A surface made of helices and an adjoining loop poses a mixed chemical problem. Its glycines, leucines and methionines offer nonpolar area to cover, while the charged and amide groups among them need either water or a polar partner. Here that surface belongs to a cytoplasmic protein from Gammaproteobacteria, and the binder is an antibody Fv.

Target sequence: MDRELAEKTSLLALKIGAAMDNNLALIKDGCSEQEFKNYQQATGKVMGELLTSFMNPIYEQHPSLKPKKMGGEYEVDPKIYK

Starting Fv: VH: EVQLVQSGAEVKKPGASVKVSCKASGYTFTDYTMHWVRQAPGQGLEWIGYIYPYKSYTTYRRKFQGRVTMTADTSTSTVYMELSSLRSEDTAVYYCARAVDVYVFSLNFDYWGQGTLVTVSS VL: DVQVTQSPSSLSASVGDRVTITCRSSQSLDKFFLLSGLSWYLHKPGKAPQLLIYEVSSRASGVPDRFSGSGSGTDFTLTISSLQPEDFATYYCQQTAWEPPTFGQGTKVEIK

Predicted starting complex, target first:
Amino acid sequence: MDRELAEKTSLLALKIGAAMDNNLALIKDGCSEQEFKNYQQATGKVMGELLTSFMNPIYEQHPSLKPKKMGGEYEVDPKIYK
Amino acid sequence: EVQLVQSGAEVKKPGASVKVSCKASGYTFTDYTMHWVRQAPGQGLEWIGYIYPYKSYTTYRRKFQGRVTMTADTSTSTVYMELSSLRSEDTAVYYCARAVDVYVFSLNFDYWGQGTLVTVSS
Amino acid sequence: DVQVTQSPSSLSASVGDRVTITCRSSQSLDKFFLLSGLSWYLHKPGKAPQLLIYEVSSRASGVPDRFSGSGSGTDFTLTISSLQPEDFATYYCQQTAWEPPTFGQGTKVEIK
Repeated sequence: MDRELAEKTSLLALKIGAAMDNNLALIKDGCSEQEFKNYQQATGKVMGELLTSFMNPIYEQHPSLKPKKMGGEYEVDPKIYK
Repeated sequence: EVQLVQSGAEVKKPGASVKVSCKASGYTFTDYTMHWVRQAPGQGLEWIGYIYPYKSYTTYRRKFQGRVTMTADTSTSTVYMELSSLRSEDTAVYYCARAVDVYVFSLNFDYWGQGTLVTVSS
Repeated sequence: DVQVTQSPSSLSASVGDRVTITCRSSQSLDKFFLLSGLSWYLHKPGKAPQLLIYEVSSRASGVPDRFSGSGSGTDFTLTISSLQPEDFATYYCQQTAWEPPTFGQGTKVEIK
């Protein structure tokens, strides 16, 4: 995958992660503690697979795309997390 | 009941390697990341890295890159941390610690091993 | 690496006192792909660290409600509302929003 497409694909994965994080916050506020913990676990498994199967192959091929918060050098626009 | 049981204390000479084990029980071993944290005498806590046993995915803190190797044996639910090219400043108590959640990014540790003292001296 | 600094480095207190420890981060600890927040640990000599608070304000299982955490951005606080005999220990904050996670230098809480 060339770097331009890899960058777009990585940013898409980050948007998906932000959306899942935001939804988990809504579940925490609007659901029982047990229901929140169930969805927290489910969200964690989905995000783990997103990282290991989707994102990490990109960062292995293009290390310059790895976000700073994940130990890389890539500056991510803060707006992507909104 | 979650338990993490570590191998015993080690005395090593500079330049040697050490391999510390951490046997896990009471949870689904492959679902959680296992971290290693150390504390040198009179110092604070220092994170070394983690292994995600599901895929043997590892991440190491930069200062340990090239000297540390973490492995997992799913048949025995055991994680190993090997540190090579030991120096006197590697003298520390080494802890394994399980992440609190099933997140690959979960960096909060709710269960800890008892610690393994590694002493590096001439 | 993101640095966290605790204040004070030590304090003396009596049973029943209200104790406050602060932790300041060199970078904002805002959420990013499940990476967020700040944790607090209790550590006694010869024992493993014990998680007290994670994600700023969530108490770990079995932790008494006298322990509370608060804060946002770069400034965070652990409060012990009424100090008990078992609470004399060293406390560490840990940022968990940036890889690598990093610990504060510790705050030793001693009996007066």

All structures and shifts in binding described here come from prediction, not measurement. Numbering is sequential along each chain. Binder residues are marked heavy or light, and unmarked residues belong to the target. Each variant is made from the best design so far, the incumbent, and compared with it.

## Light 32 and 99

The light F32->M/E99->R variant is predicted to bind less tightly than the incumbent. The ring of light F32 lies among L14, P67, K69, M70, V76 and Y81, whereas methionine reaches only K69 and Y81. Light R99 retains the glutamate's contact with M70 and its hydrogen bond to K69, which joins backbone to backbone. The reduced packing may be the cost, but neither change is tested alone.

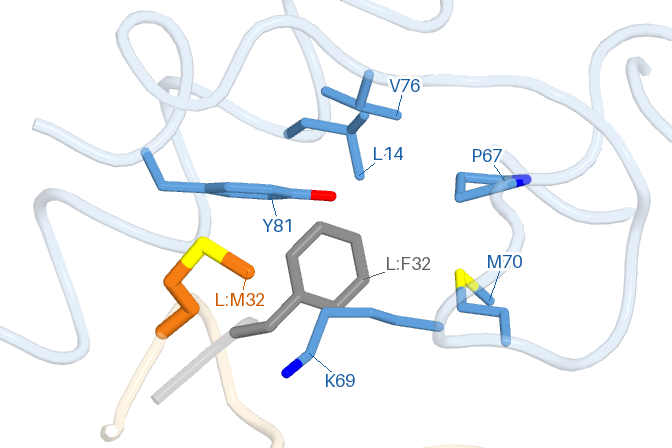
Light F32->M, with the old side chain gray, the new one orange, and target residues L14, P67, K69, M70, V76 and Y81 blue. These views use one predicted model apiece and draw its polar contacts as dashes; the text counts only contacts that most of the models share.

## Light 31

In silico, light K31->I should leave affinity about where it is. The lysine rests against D21, while isoleucine finds no steady partner. Elsewhere, heavy R62 gains a hydrogen bond to the G71 backbone and heavy Y57 loses its bond to N56, so gains may offset losses. The starting design remains the incumbent.

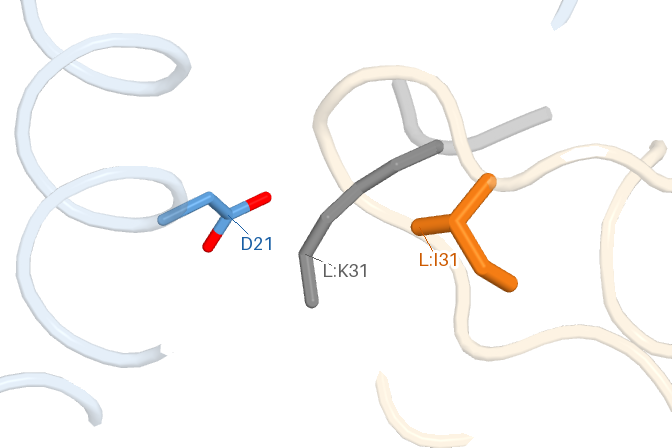
Light K31->I beside target D21.

## Light 33

Set against the incumbent, the light F33->L variant is an equivalent binder in the model. Phenylalanine touches L14, G17, M47, L50, M55 and M70, while the smaller leucine keeps L14 and G17 and adds A18. An aliphatic side chain apparently suffices on this nonpolar patch, but the change is not carried forward.

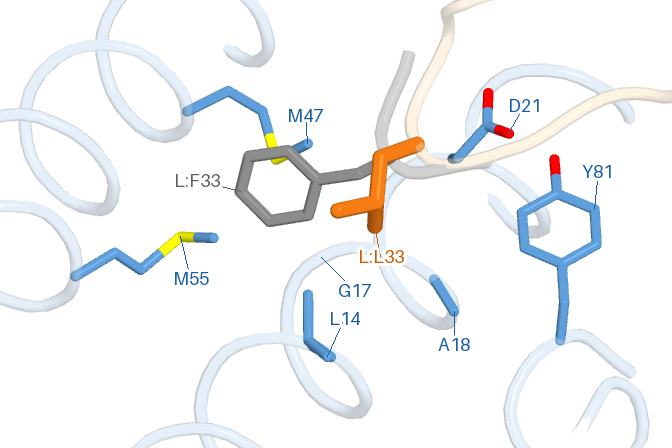
Light F33->L among target L14, G17, A18, D21, M47, M55 and Y81.

## Heavy 102

The computed verdict on heavy V102->P is favorable. Valine and proline both lie against Q41, so the direct contact does not explain the gain. Heavy R62 acquires a hydrogen bond to the G71 backbone, while heavy Y103 parts from Q40 and heavy V104 from G48. Proline restricts backbone rotation and may hold CDR-H3 in a shape suited to binding. This variant becomes the incumbent.

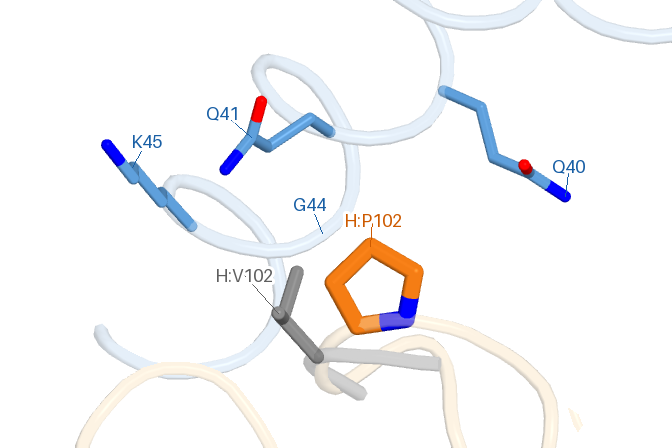
Heavy V102->P with target Q40, Q41, G44 and K45.

## Light 36

After light S36->R, predicted binding improves. Serine makes no lasting contact with the target, but arginine is long enough to form a salt bridge with D21. Nearby, light K31 gains a hydrogen bond to N22 and light L34 meets G17, while heavy V104 regains G48. Pairing an acid at the border of the nonpolar patch is the likely benefit. The arginine joins heavy P102 in the incumbent.

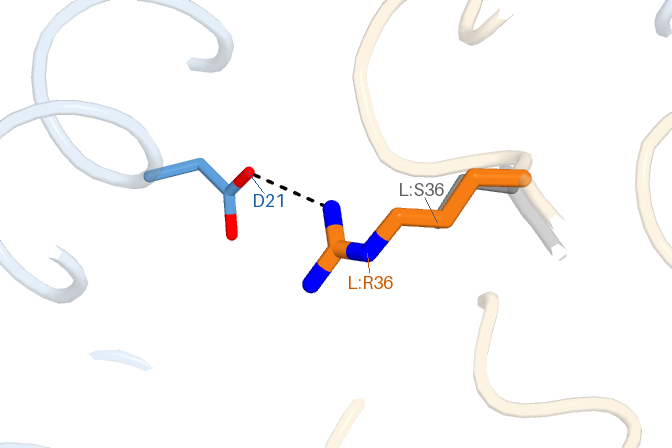
Light S36->R beside target D21.

## Heavy 52

The heavy Y52->L variant looks like a step backward in the prediction. Tyrosine covers G48, where the lack of a side chain leaves the helix open to a flat ring. Leucine has no steady target contact, and the hydrogen bonds from heavy D31 to Q41 and heavy D101 to Q40 also disappear. The ring may help seat the heavy chain along this helix, and it stays.

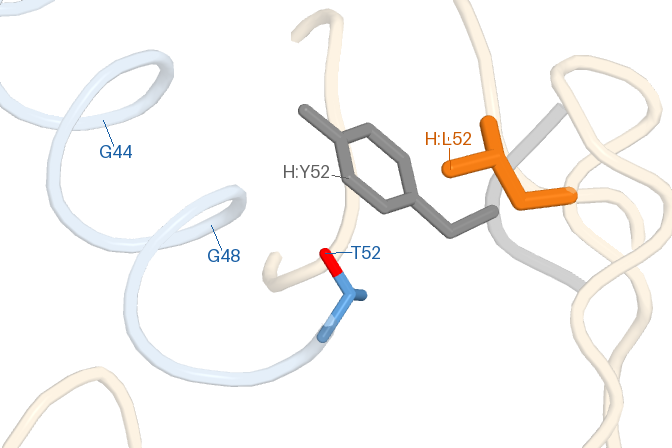
Heavy Y52->L with target G44, G48 and T52.

## Light 98

The light W98->D variant is expected to bind about as well as the incumbent. Tryptophan lies along K68 and K69; aspartate gives up K68 but forms a salt bridge with K69. Lysine offers both a hydrocarbon stem and a charged tip, and the two ways of engaging it seem to be of similar worth here. Tryptophan is retained.

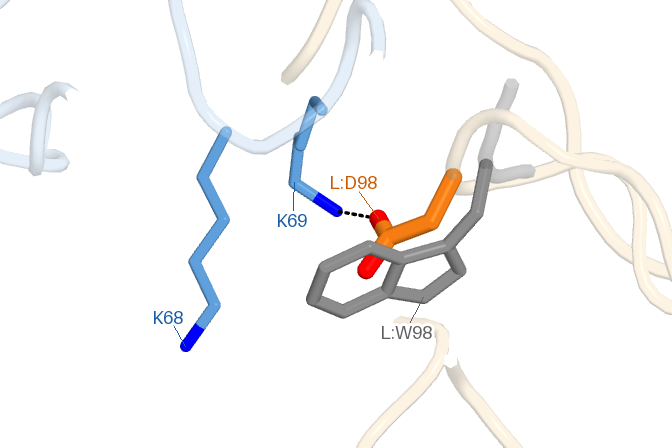
Light W98->D with target K68 and K69.

## Light 32

By computation, light F32->R should not appreciably alter affinity. Arginine abandons the ring's pocket and only grazes Y81, and light D30 loses its backbone hydrogen bond to K69. The binder settles differently, however, with heavy Y103 hydrogen-bonding to D21 and both heavy Y103 and heavy F105 reaching M47. These contacts may compensate for the vacated pocket. The incumbent stands.

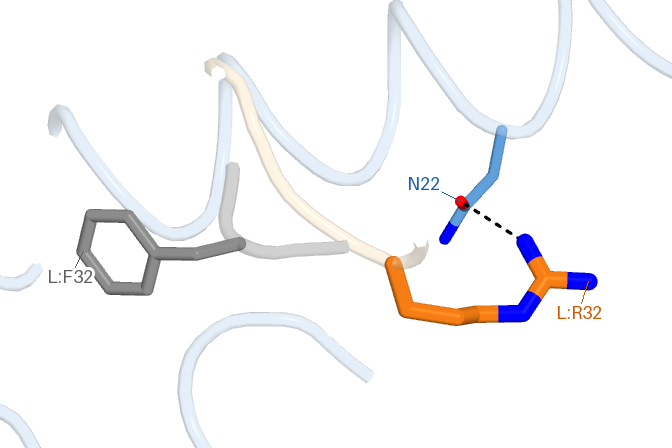
Light F32->R with target N22, the old binder superimposed on the new pose.

## Heavy 102 and light 32

Compared with the incumbent, the heavy P102->G/light F32->G variant is a far weaker binder in the model. The proline, which now rests on Q40, gives way to a glycine that scarcely meets G44. Light G32 only brushes K69 and Y81, and the salt bridge from light K31 to D21 is lost. Glycine removes packing surface and probably loosens both loops, though the share of each change is unknown. Both are discarded.

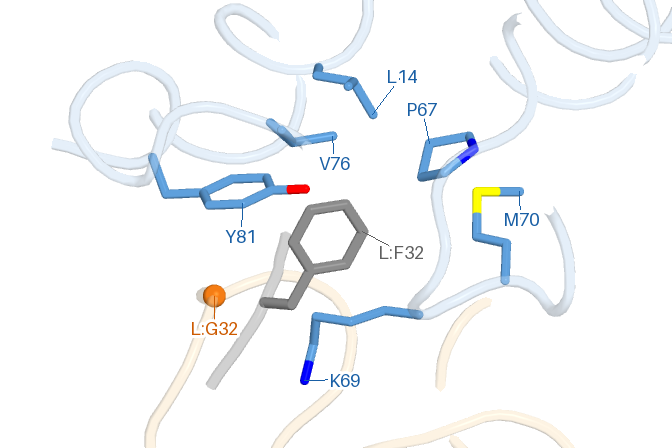
Light F32->G among target L14, P67, K69, M70, V76 and Y81.

## Heavy 101

Heavy D101->Y is computed to be detrimental. Tyrosine preserves the aspartate's hydrogen bond to Q40 and adds packing against that residue. Farther off, heavy D31 loses its bond to Q41, heavy Y52 leaves G48 and heavy Y57 leaves L51. The larger side chain seems to gain local contact by displacing its neighbors, and aspartate stays.

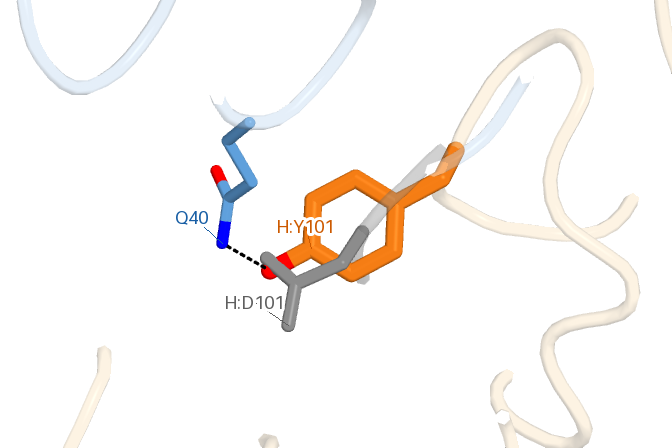
Heavy D101->Y beside target Q40.

## Light 32 revisited

With light F32->W, modelled binding remains comparable. The indole touches the same residues as the phenyl ring, namely L14, P67, K69, M70, V76 and Y81, and light F33 picks up A18. The pocket appears to accommodate a larger aromatic group without rewarding it. Phenylalanine is kept.

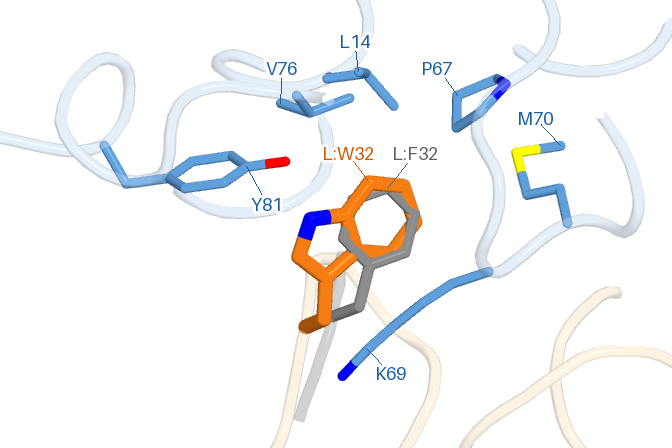
Light F32->W among target L14, P67, K69, M70, V76 and Y81.

## Heavy 104

The heavy V104->L variant looks like a setback for predicted binding. Valine fits against G48 and L51, while leucine holds only L51. Heavy Y52 also loses G48, heavy Y57 loses L51, and heavy D31 no longer bonds to Q41. An extra methylene group may be enough to prop the heavy chain away from the helix. The incumbent keeps valine.

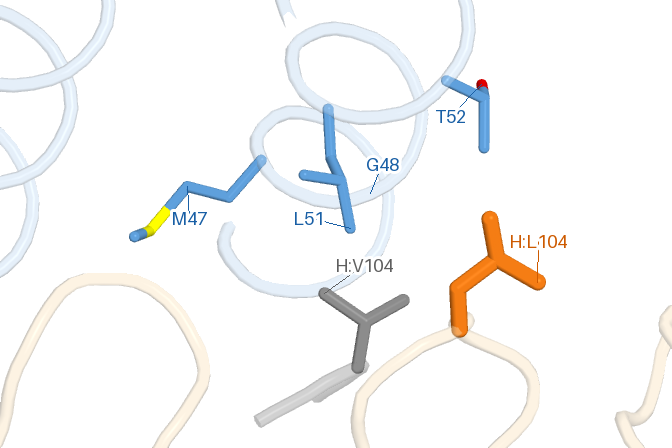
Heavy V104->L with target M47, G48, L51 and T52.

## Heavy 54 and 103

The heavy Y54->D/Y103->N variant is predicted to bind more tightly than the incumbent. Heavy Y54 hydrogen-bonds to E49, whereas the aspartate has no steady partner. At heavy 103, tyrosine's contact with G44 is exchanged for asparagine's with M47. Heavy V104 also reaches M47, and heavy F105 trades M70 for M47 and M55. Shedding bulk may let CDR-H3 settle against these methionines, but the gain cannot be assigned to either change. Both enter the incumbent.

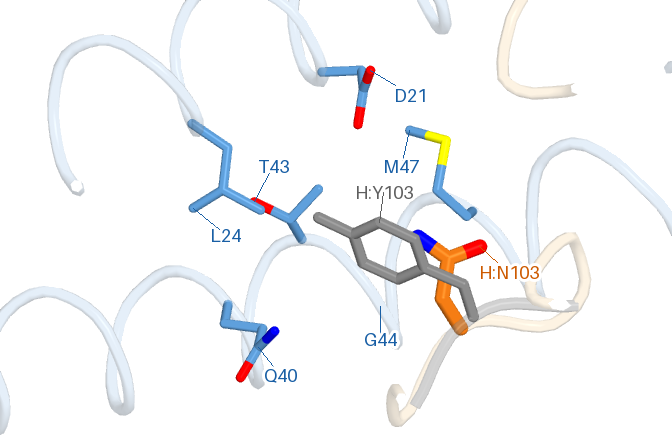
Heavy Y103->N with target D21, L24, Q40, T43, G44 and M47.

## Heavy 104 and light 97

Against this incumbent, the heavy V104->M/light A97->D variant is modelled as a much weaker binder. Methionine keeps G48 and L51 but exchanges M47 for T52, while heavy N103 loses M47 and heavy Y52 loses G48. Light D97 forms a salt bridge with K69, which alanine hardly reaches, yet this does not rescue the pair. The result with leucine suggests a poor fit at heavy 104, although the aspartate may carry its own cost. Neither change is kept.

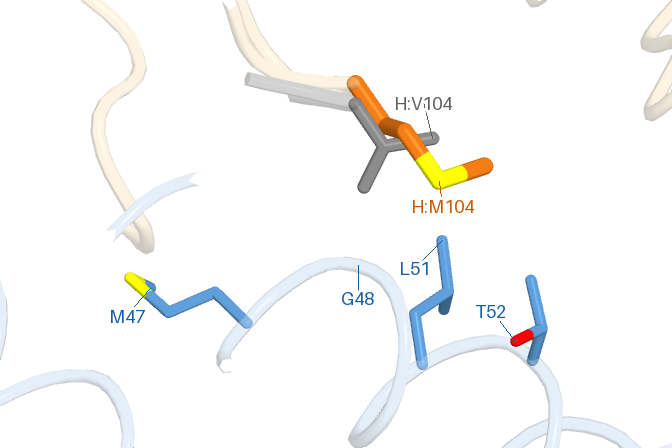
Heavy V104->M with target M47, G48, L51 and T52.

## Heavy 104 and light 35

After heavy V104->S/light L35->Y, predicted binding deteriorates sharply. Serine surrenders valine's contacts with M47, G48 and L51 and merely skims G44, and heavy F105 loses M55. At light 35, leucine lies against K69 and tyrosine against M70. A small polar group probably covers the nonpolar helix face poorly, but its effect is not separated from that of the tyrosine. The incumbent is unchanged.

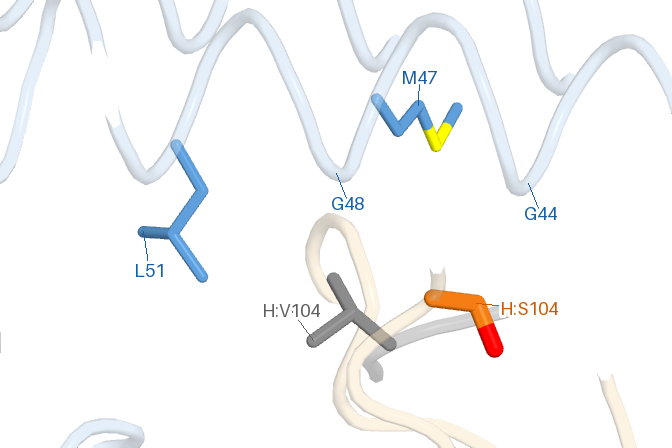
Heavy V104->S with target G44, M47, G48 and L51.

## Heavy 102 and light 30

The heavy P102->E/light D30->G variant appears to lose ground in the prediction. Glutamate touches Q41 in place of proline's Q40, and heavy D101 loses its hydrogen bond to Q40. Glycine reduces light D30's backbone hydrogen bond with K69 to a faint contact, and light F32 slips off L14. Both changes allow more backbone freedom, so either could unsettle its loop. Neither is adopted.

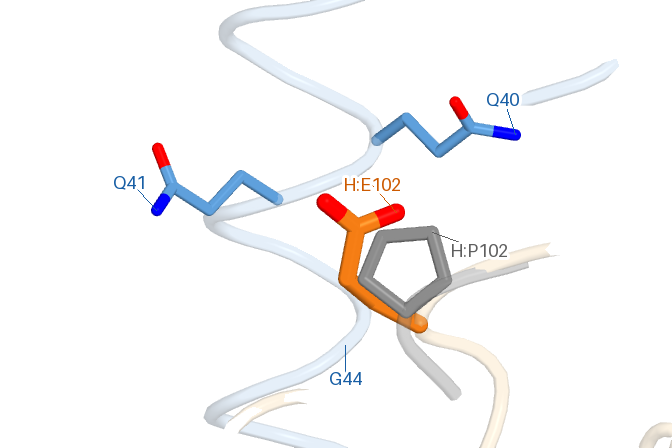
Heavy P102->E with target Q40, Q41 and G44.

## What the site asks of a binder

The best design carries heavy Y54->D/V102->P/Y103->N and light S36->R. It is predicted to bind far better than the starting Fv, and its interface is modelled with confidence.

Final sequence: VH: EVQLVQSGAEVKKPGASVKVSCKASGYTFTDYTMHWVRQAPGQGLEWIGYIYPDKSYTTYRRKFQGRVTMTADTSTSTVYMELSSLRSEDTAVYYCARAVDPNVFSLNFDYWGQGTLVTVSS VL: DVQVTQSPSSLSASVGDRVTITCRSSQSLDKFFLLRGLSWYLHKPGKAPQLLIYEVSSRASGVPDRFSGSGSGTDFTLTISSLQPEDFATYYCQQTAWEPPTFGQGTKVEIK

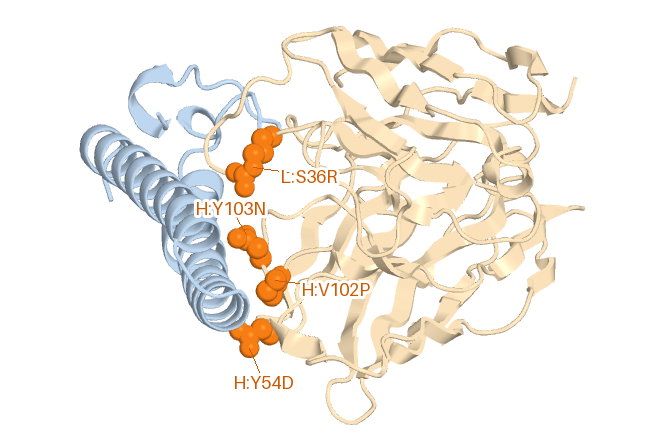
The final complex, with the target pale blue, the binder pale orange, and side chains that differ from the start as orange spheres.

The predictions favor a close nonpolar fit to the helix bearing M47, G48, L51 and M55. That means a compact valine at heavy 104 and a ring at heavy 52, with heavy F105 alongside. They also favor proline at heavy 102, aspartate over tyrosine at heavy 101 beside Q40, and the smaller polar pair of heavy D54 and heavy N103, taken together.

On the light chain, they favor a long cation at light 36 to pair with D21. Light F32 and light F33 cover the nonpolar surface around L14 with some latitude: tryptophan serves at light 32, as does arginine in an altered pose, and leucine serves at light 33. Light D30 and light E99 hold K69 through backbone hydrogen bonds, and adding a salt bridge to that lysine brings no evident gain.

The models argue against extra bulk at heavy 101 or heavy 104 and against losing the ring at heavy 52. With less certainty, since the evidence comes from paired changes, they also discourage a small polar residue at heavy 104 and glycine in the contact loops.